# Fitting a nanobody to a deazaflavin-dependent oxidoreductase

A site that mixes aromatic rings, a glycine-rich loop and charges of both signs poses an awkward chemical problem: a binder must cover the greasy parts without leaving polar groups buried and unpaired. Here that site belongs to a bacterial deazaflavin-dependent oxidoreductase of the nitroreductase family, and the binder is a nanobody. All structures and binding effects below come from computation, not experiment.

The target sequence: MSDWNAQVIAEFRANGGKVGGPFEGAPMIIVHAVGAKTGAVREVPLVYLPEDDGTMVIIASAGGAPKHPAWYHNLKANPRIEVEVGTERFAVTAEEIRDEERDLLWERIVAWRPGFGEYQEKTDRIIPLFRLT

The starting nanobody: QVQLQESGGGLVQAGGSLRLSCVASGRSIRLDVMVWFRQAPGKERKFVAAIVGSGTSYAESVKGRFTISRDNAKNTVHLQMNSLKPEDTAVYYCHSDYGFGEDEYWGKGTQVTVSS

Residues are numbered sequentially along each chain, not by an antibody scheme. Each round edits the incumbent, the best design so far, and is judged against it.

## The nanobody's three loops

Does Val33Met + Asp97Asn disrupt association with the target? Yes, it is predicted to. Val33 in CDR1 and Asp97 in CDR3 both lie against the target's Trp4, and Asp97 hydrogen-bonds to target Ser2. The variant has no reliable docked position, and either the longer side chain or the lost charge could be responsible.

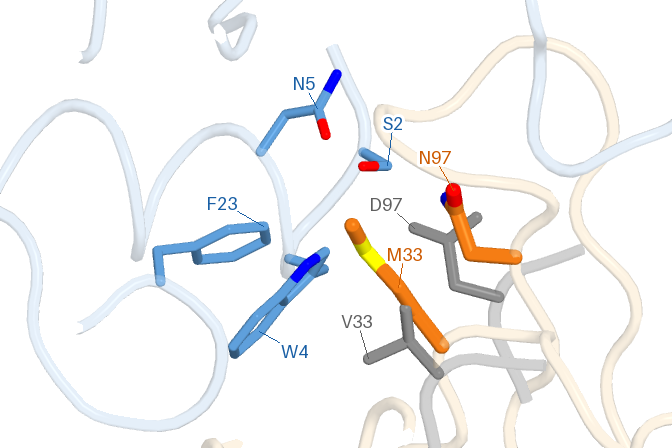
Val33Met + Asp97Asn near target Ser2, Trp4 and Asn5, with old side chains gray, new ones orange and target residues blue. Throughout, dashed lines are the polar contacts of just the one model drawn; the discussion ignores those that don't recur across predictions.

What happens to binding with Glu102Trp? Predicted binding falls sharply. This CDR3 glutamate rests against the target's Pro69, while the tryptophan variant cannot be placed with confidence. A bulky ring may fit poorly here, or the negative charge may matter.

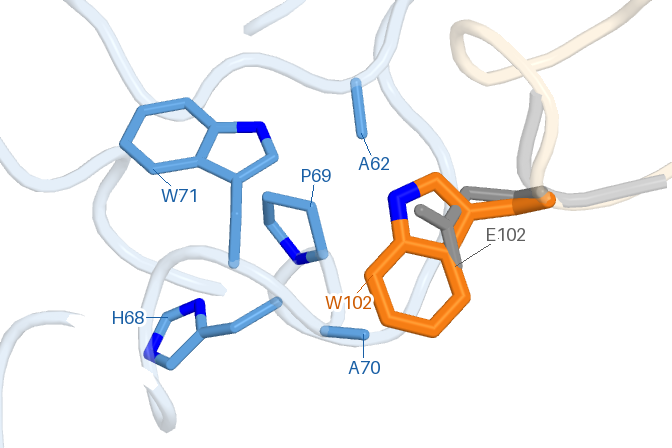
Glu102Trp, laid onto the earlier design's pose, near target Pro69, Ala70 and Trp71.

Is the Gly55Ser variant a stronger binder than the incumbent? No, it is predicted to be much weaker. Gly55 in CDR2 only grazes the target's Pro22, and serine leaves the complex uncertain. So light a contact explains little; perhaps the loop needs a backbone shape that glycine adopts easily.

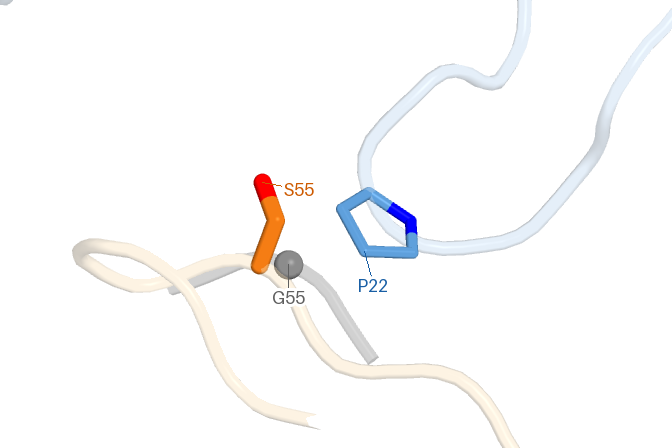
Gly55Ser beside target Pro22.

Does Glu102Lys disrupt association? Yes, severely in the model. Reversing the charge beside the target's Pro69 gives no dependable pose. Lysine and tryptophan differ greatly, but both remove a carboxylate, which suggests that this position prefers an acid.

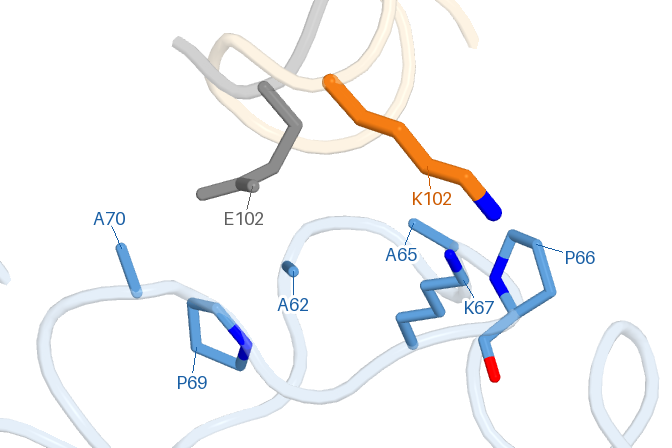
Glu102Lys, laid onto the earlier design's pose, near target Lys67, Pro69 and Ala70.

How does binding respond to Val33Leu? It is expected to drop steeply. Leucine is hydrophobic like the valine that touches target Trp4, yet no convincing complex emerges. Together with the methionine variant, this suggests little room for a longer side chain.

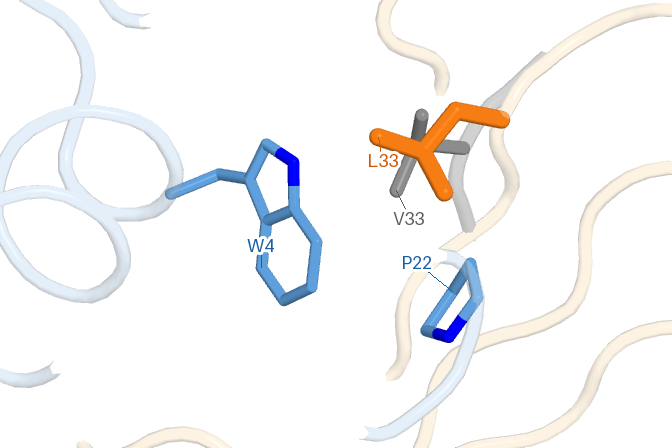
Val33Leu near target Trp4 and Pro22.

## Around the target's helices

Does the Gly53Arg variant bind more strongly than the incumbent? Yes, it is predicted to. Gly53 in CDR2 has no consistent contact, whereas arginine reaches the target's Glu118, lying against it and forming a salt bridge. The nanobody's Leu31 also picks up target Tyr119. A long, positive side chain plausibly suits this acidic spot, and the variant becomes the incumbent.

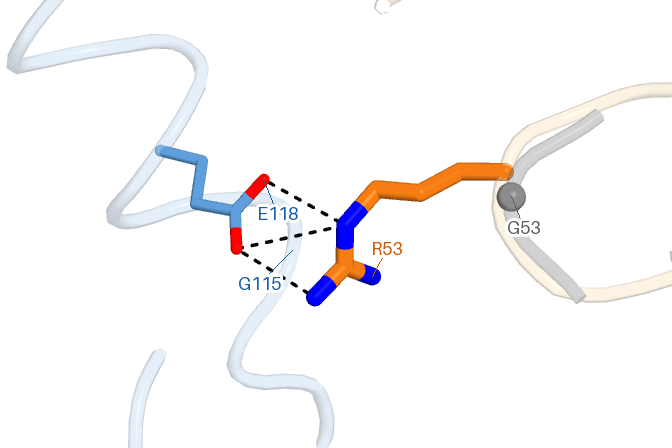
Gly53Arg near target Gly115 and Glu118.

Does Gly101Leu disrupt association? Yes, the predicted disruption is large. Gly101 in CDR3 just brushes the target's Ser2 and Asn5, and the leucine variant finds no clear pose. The side chain may crowd these polar residues or restrict the loop's turn.

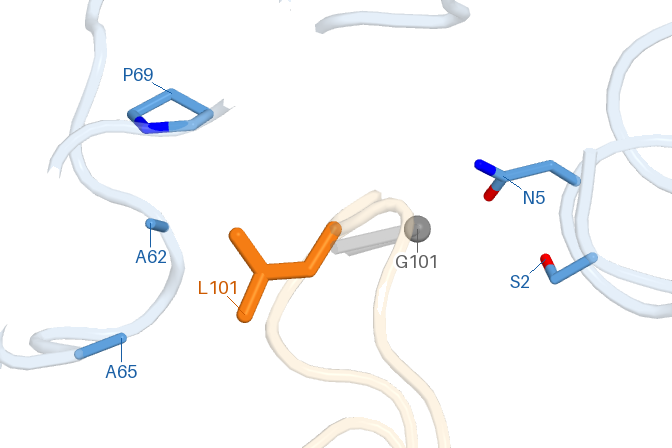
Gly101Leu near target Ser2, Asn5 and Ala62.

What does Arg53Tyr + Phe100Tyr do to binding? Modelled binding decreases. Tyr53 still touches target Glu118, but a hydrogen bond replaces the salt bridge. In CDR3, Tyr100 keeps the backbone hydrogen bond to target Asn5 while trading Gly63 and Tyr119 for Trp4. Either the lost charge pair or the shifted ring could account for the decline.

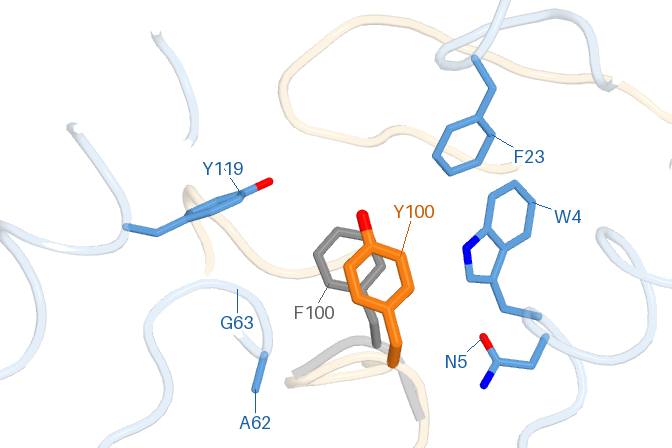
Phe100Tyr near target Trp4, Asn5, Gly63 and Tyr119.

Is the Ser54Glu variant a stronger binder? No, it is computed to be far weaker. Ser54 in CDR2 makes no lasting contact, and the glutamate variant has no trustworthy pose, so contacts cannot explain this result.

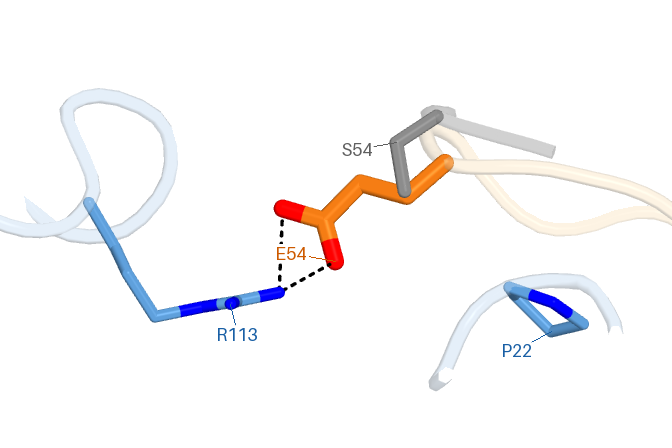
Ser54Glu near target Pro22 and Arg113.

Does Arg53Asn + Phe100Ile disrupt association? Yes, badly, according to the prediction. Asparagine cannot form arginine's salt bridge with target Glu118, and isoleucine lacks the flat ring that lies on target Gly63 and Tyr119. The pose becomes uncertain, and the two effects cannot be separated.

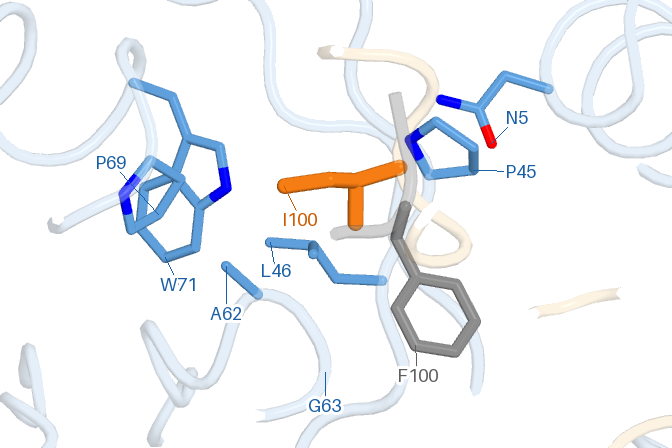
Phe100Ile near target Asn5, Pro45, Leu46 and Gly63.

What happens to binding with Gly99Leu? Predicted binding increases. Where this CDR3 glycine skims target Ala62 and Gly63, leucine nestles against Phe23 and Tyr119, aromatic partners well suited to a greasy side chain. Elsewhere, the nanobody's Asp32 gains a salt bridge to target Lys122, Leu31 meets Glu118 and Tyr98 meets Gly63.

In exchange, the nanobody's Asp97 loses its hold on target Ser2 and Trp4, and Phe100 loses its backbone bond to Asn5. The new packing apparently outweighs this, and Leu99 joins Arg53 in the incumbent.

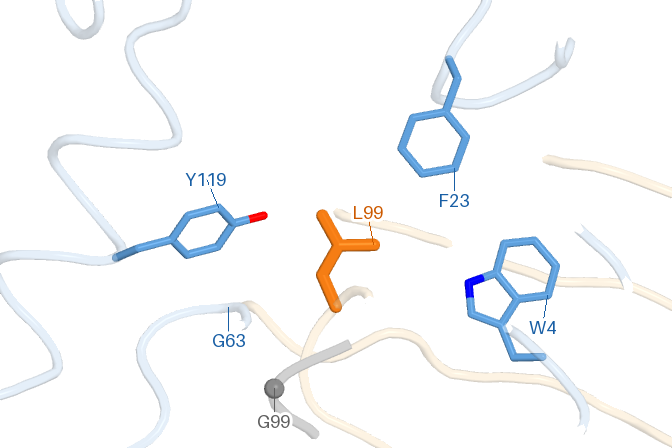
Gly99Leu near target Phe23, Gly63 and Tyr119, with the old binder laid onto the new pose.

## The target's N-terminus and nearby loops

Is the Glu104Ser variant stronger than the incumbent? No, the two are predicted to be about equivalent. Glu104 in CDR3 touches target Ser2 but sits near the like-charged Asp3; serine hardly reaches either. Lost contact may offset relieved repulsion, and Glu104 stays.

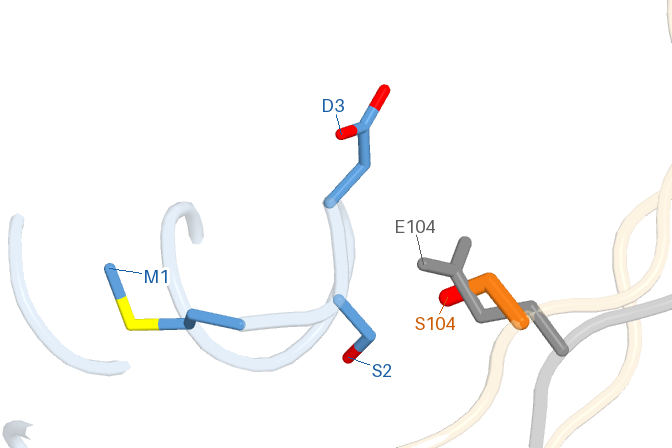
Glu104Ser near target Ser2 and Asp3.

Does Leu99Lys + Glu104Arg disrupt association? Yes, the model shows a heavy loss, with no settled pose. Arginine might seem a good match for target Asp3, but lysine puts a charge where leucine meets target Phe23 and Tyr119. That is a plausible culprit, though neither edit is tested alone.

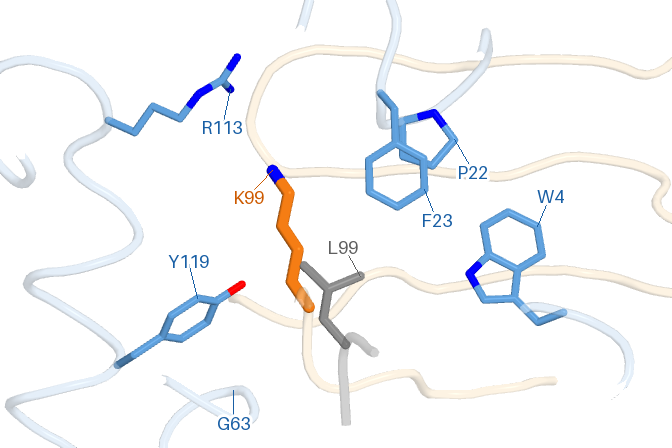
Leu99Lys near target Trp4, Phe23 and Tyr119.

How does Ser28Thr + Gly55Pro affect binding? Expected binding falls a long way. Ser28 in CDR1 and Gly55 make only glancing contact, with target Lys122 and Pro22 respectively, and the variant cannot be docked reliably. Rigid proline fits the earlier hint that position 55 needs glycine, but threonine may contribute too.

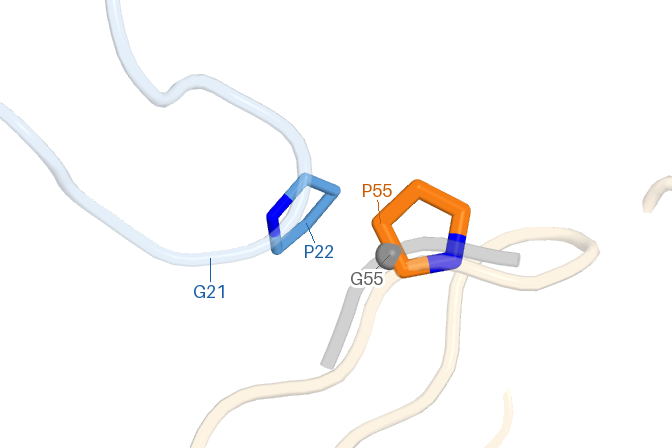
Gly55Pro beside target Gly21 and Pro22.

Is the Tyr98Leu variant a stronger binder? No, predicted strength is much the same. Tyr98 in CDR3 covers the target loop from Gly63 to Pro66, while leucine rests only on Ala65. However, the nanobody's Asp97 regains target Ser2 and Trp4, and Leu99 forms a backbone-to-backbone hydrogen bond with Gly63. These shifts may compensate, and the incumbent keeps tyrosine.

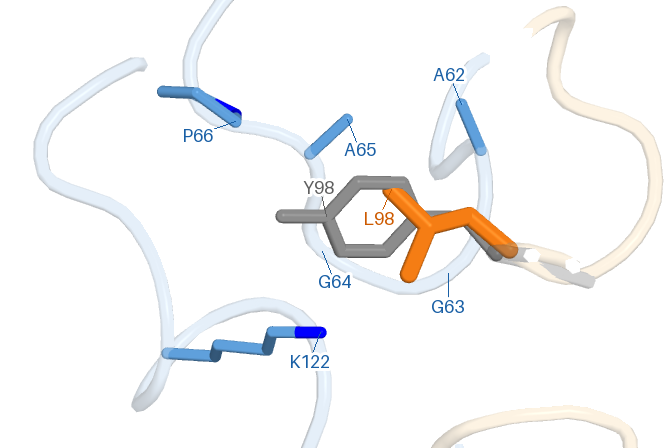
Tyr98Leu along the target loop from Ala62 to Pro66.

Does Tyr98Asp disrupt association? Yes, it is predicted to do so strongly. Replacing the ring on the target's Gly63 to Pro66 stretch leaves no credible pose. Since leucine is tolerated, this position probably needs nonpolar bulk, which a short, charged side chain cannot supply.

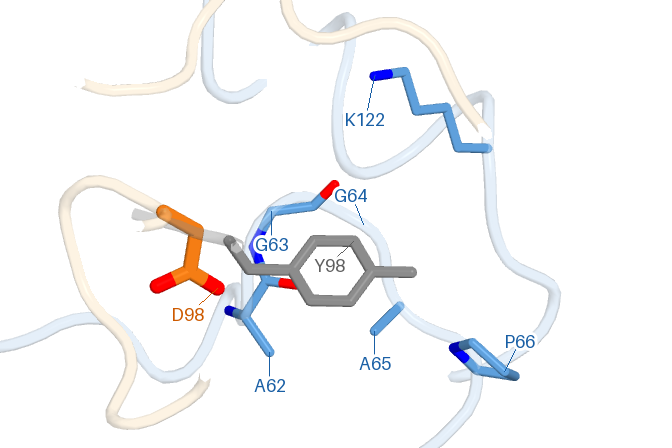
Tyr98Asp near target Gly63, Gly64, Ala65 and Pro66.

What happens to binding with Asp97Gln + Glu102Asp? Predicted binding rises greatly. Asp97 only skirts target Ser2, but the longer, neutral glutamine hydrogen-bonds to Ser2 and Asn5 and leans on Trp4. Glu102, which in the incumbent hydrogen-bonds to the backbone of target Ala70, gives way to an aspartate that forms a salt bridge with Arg42. Both changes look helpful, though neither can be credited alone, and both are kept.

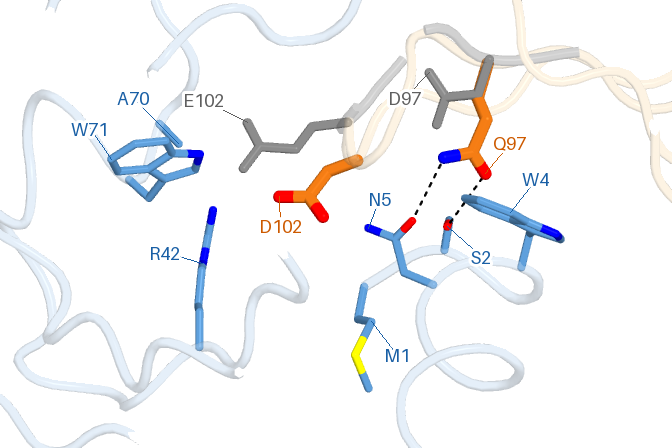
Asp97Gln + Glu102Asp near target Ser2, Trp4, Asn5, Arg42 and Ala70.

## The whole interface

The best design carries Gly53Arg + Asp97Gln + Gly99Leu + Glu102Asp. It is predicted to bind far better than the starting nanobody, with a confidently modelled interface.

Its sequence: QVQLQESGGGLVQAGGSLRLSCVASGRSIRLDVMVWFRQAPGKERKFVAAIVRSGTSYAESVKGRFTISRDNAKNTVHLQMNSLKPEDTAVYYCHSQYLFGDDEYWGKGTQVTVSS

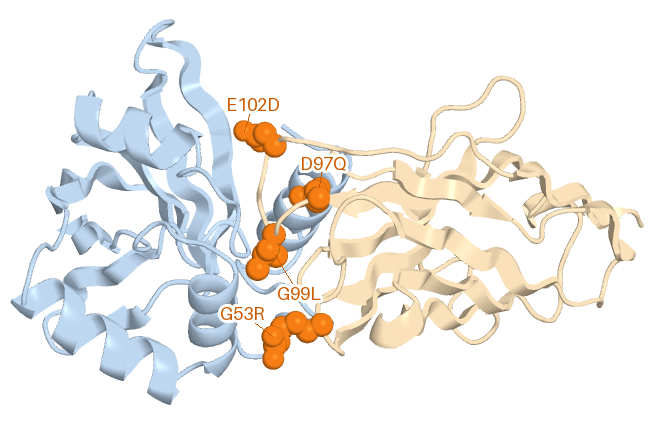
The final complex, with the target pale blue, the nanobody pale orange and side chains that differ from the start as orange spheres.

## What this target wants

The predictions favor a hydrophobic cradle for the target's Trp4, built from the nanobody's Val33, Val35, Phe37, Phe47, Val52, Leu99 and Phe100. Leu99 also covers target Phe23 and Tyr119, while Phe100 now reaches Val8, Phe23, Pro45 and Leu46. Position 98 does well with tyrosine or leucine against the target's glycine-rich loop.

Around that core, they favor matched polar partners: the nanobody's Arg30 and Arg53 for target Glu118, Asp32 for Lys122, Asp102 for Arg42, and Gln97 for Ser2 and Asn5. Position 104 accepts glutamate or serine.

They argue against lengthening the nanobody's Val33, replacing Gly55 or Gly101, placing an acid at 54 or 98, and swapping the acid at 102 for a bulky or positive residue. On the weaker evidence of paired edits, they also favor keeping position 99 uncharged and phenylalanine at 100.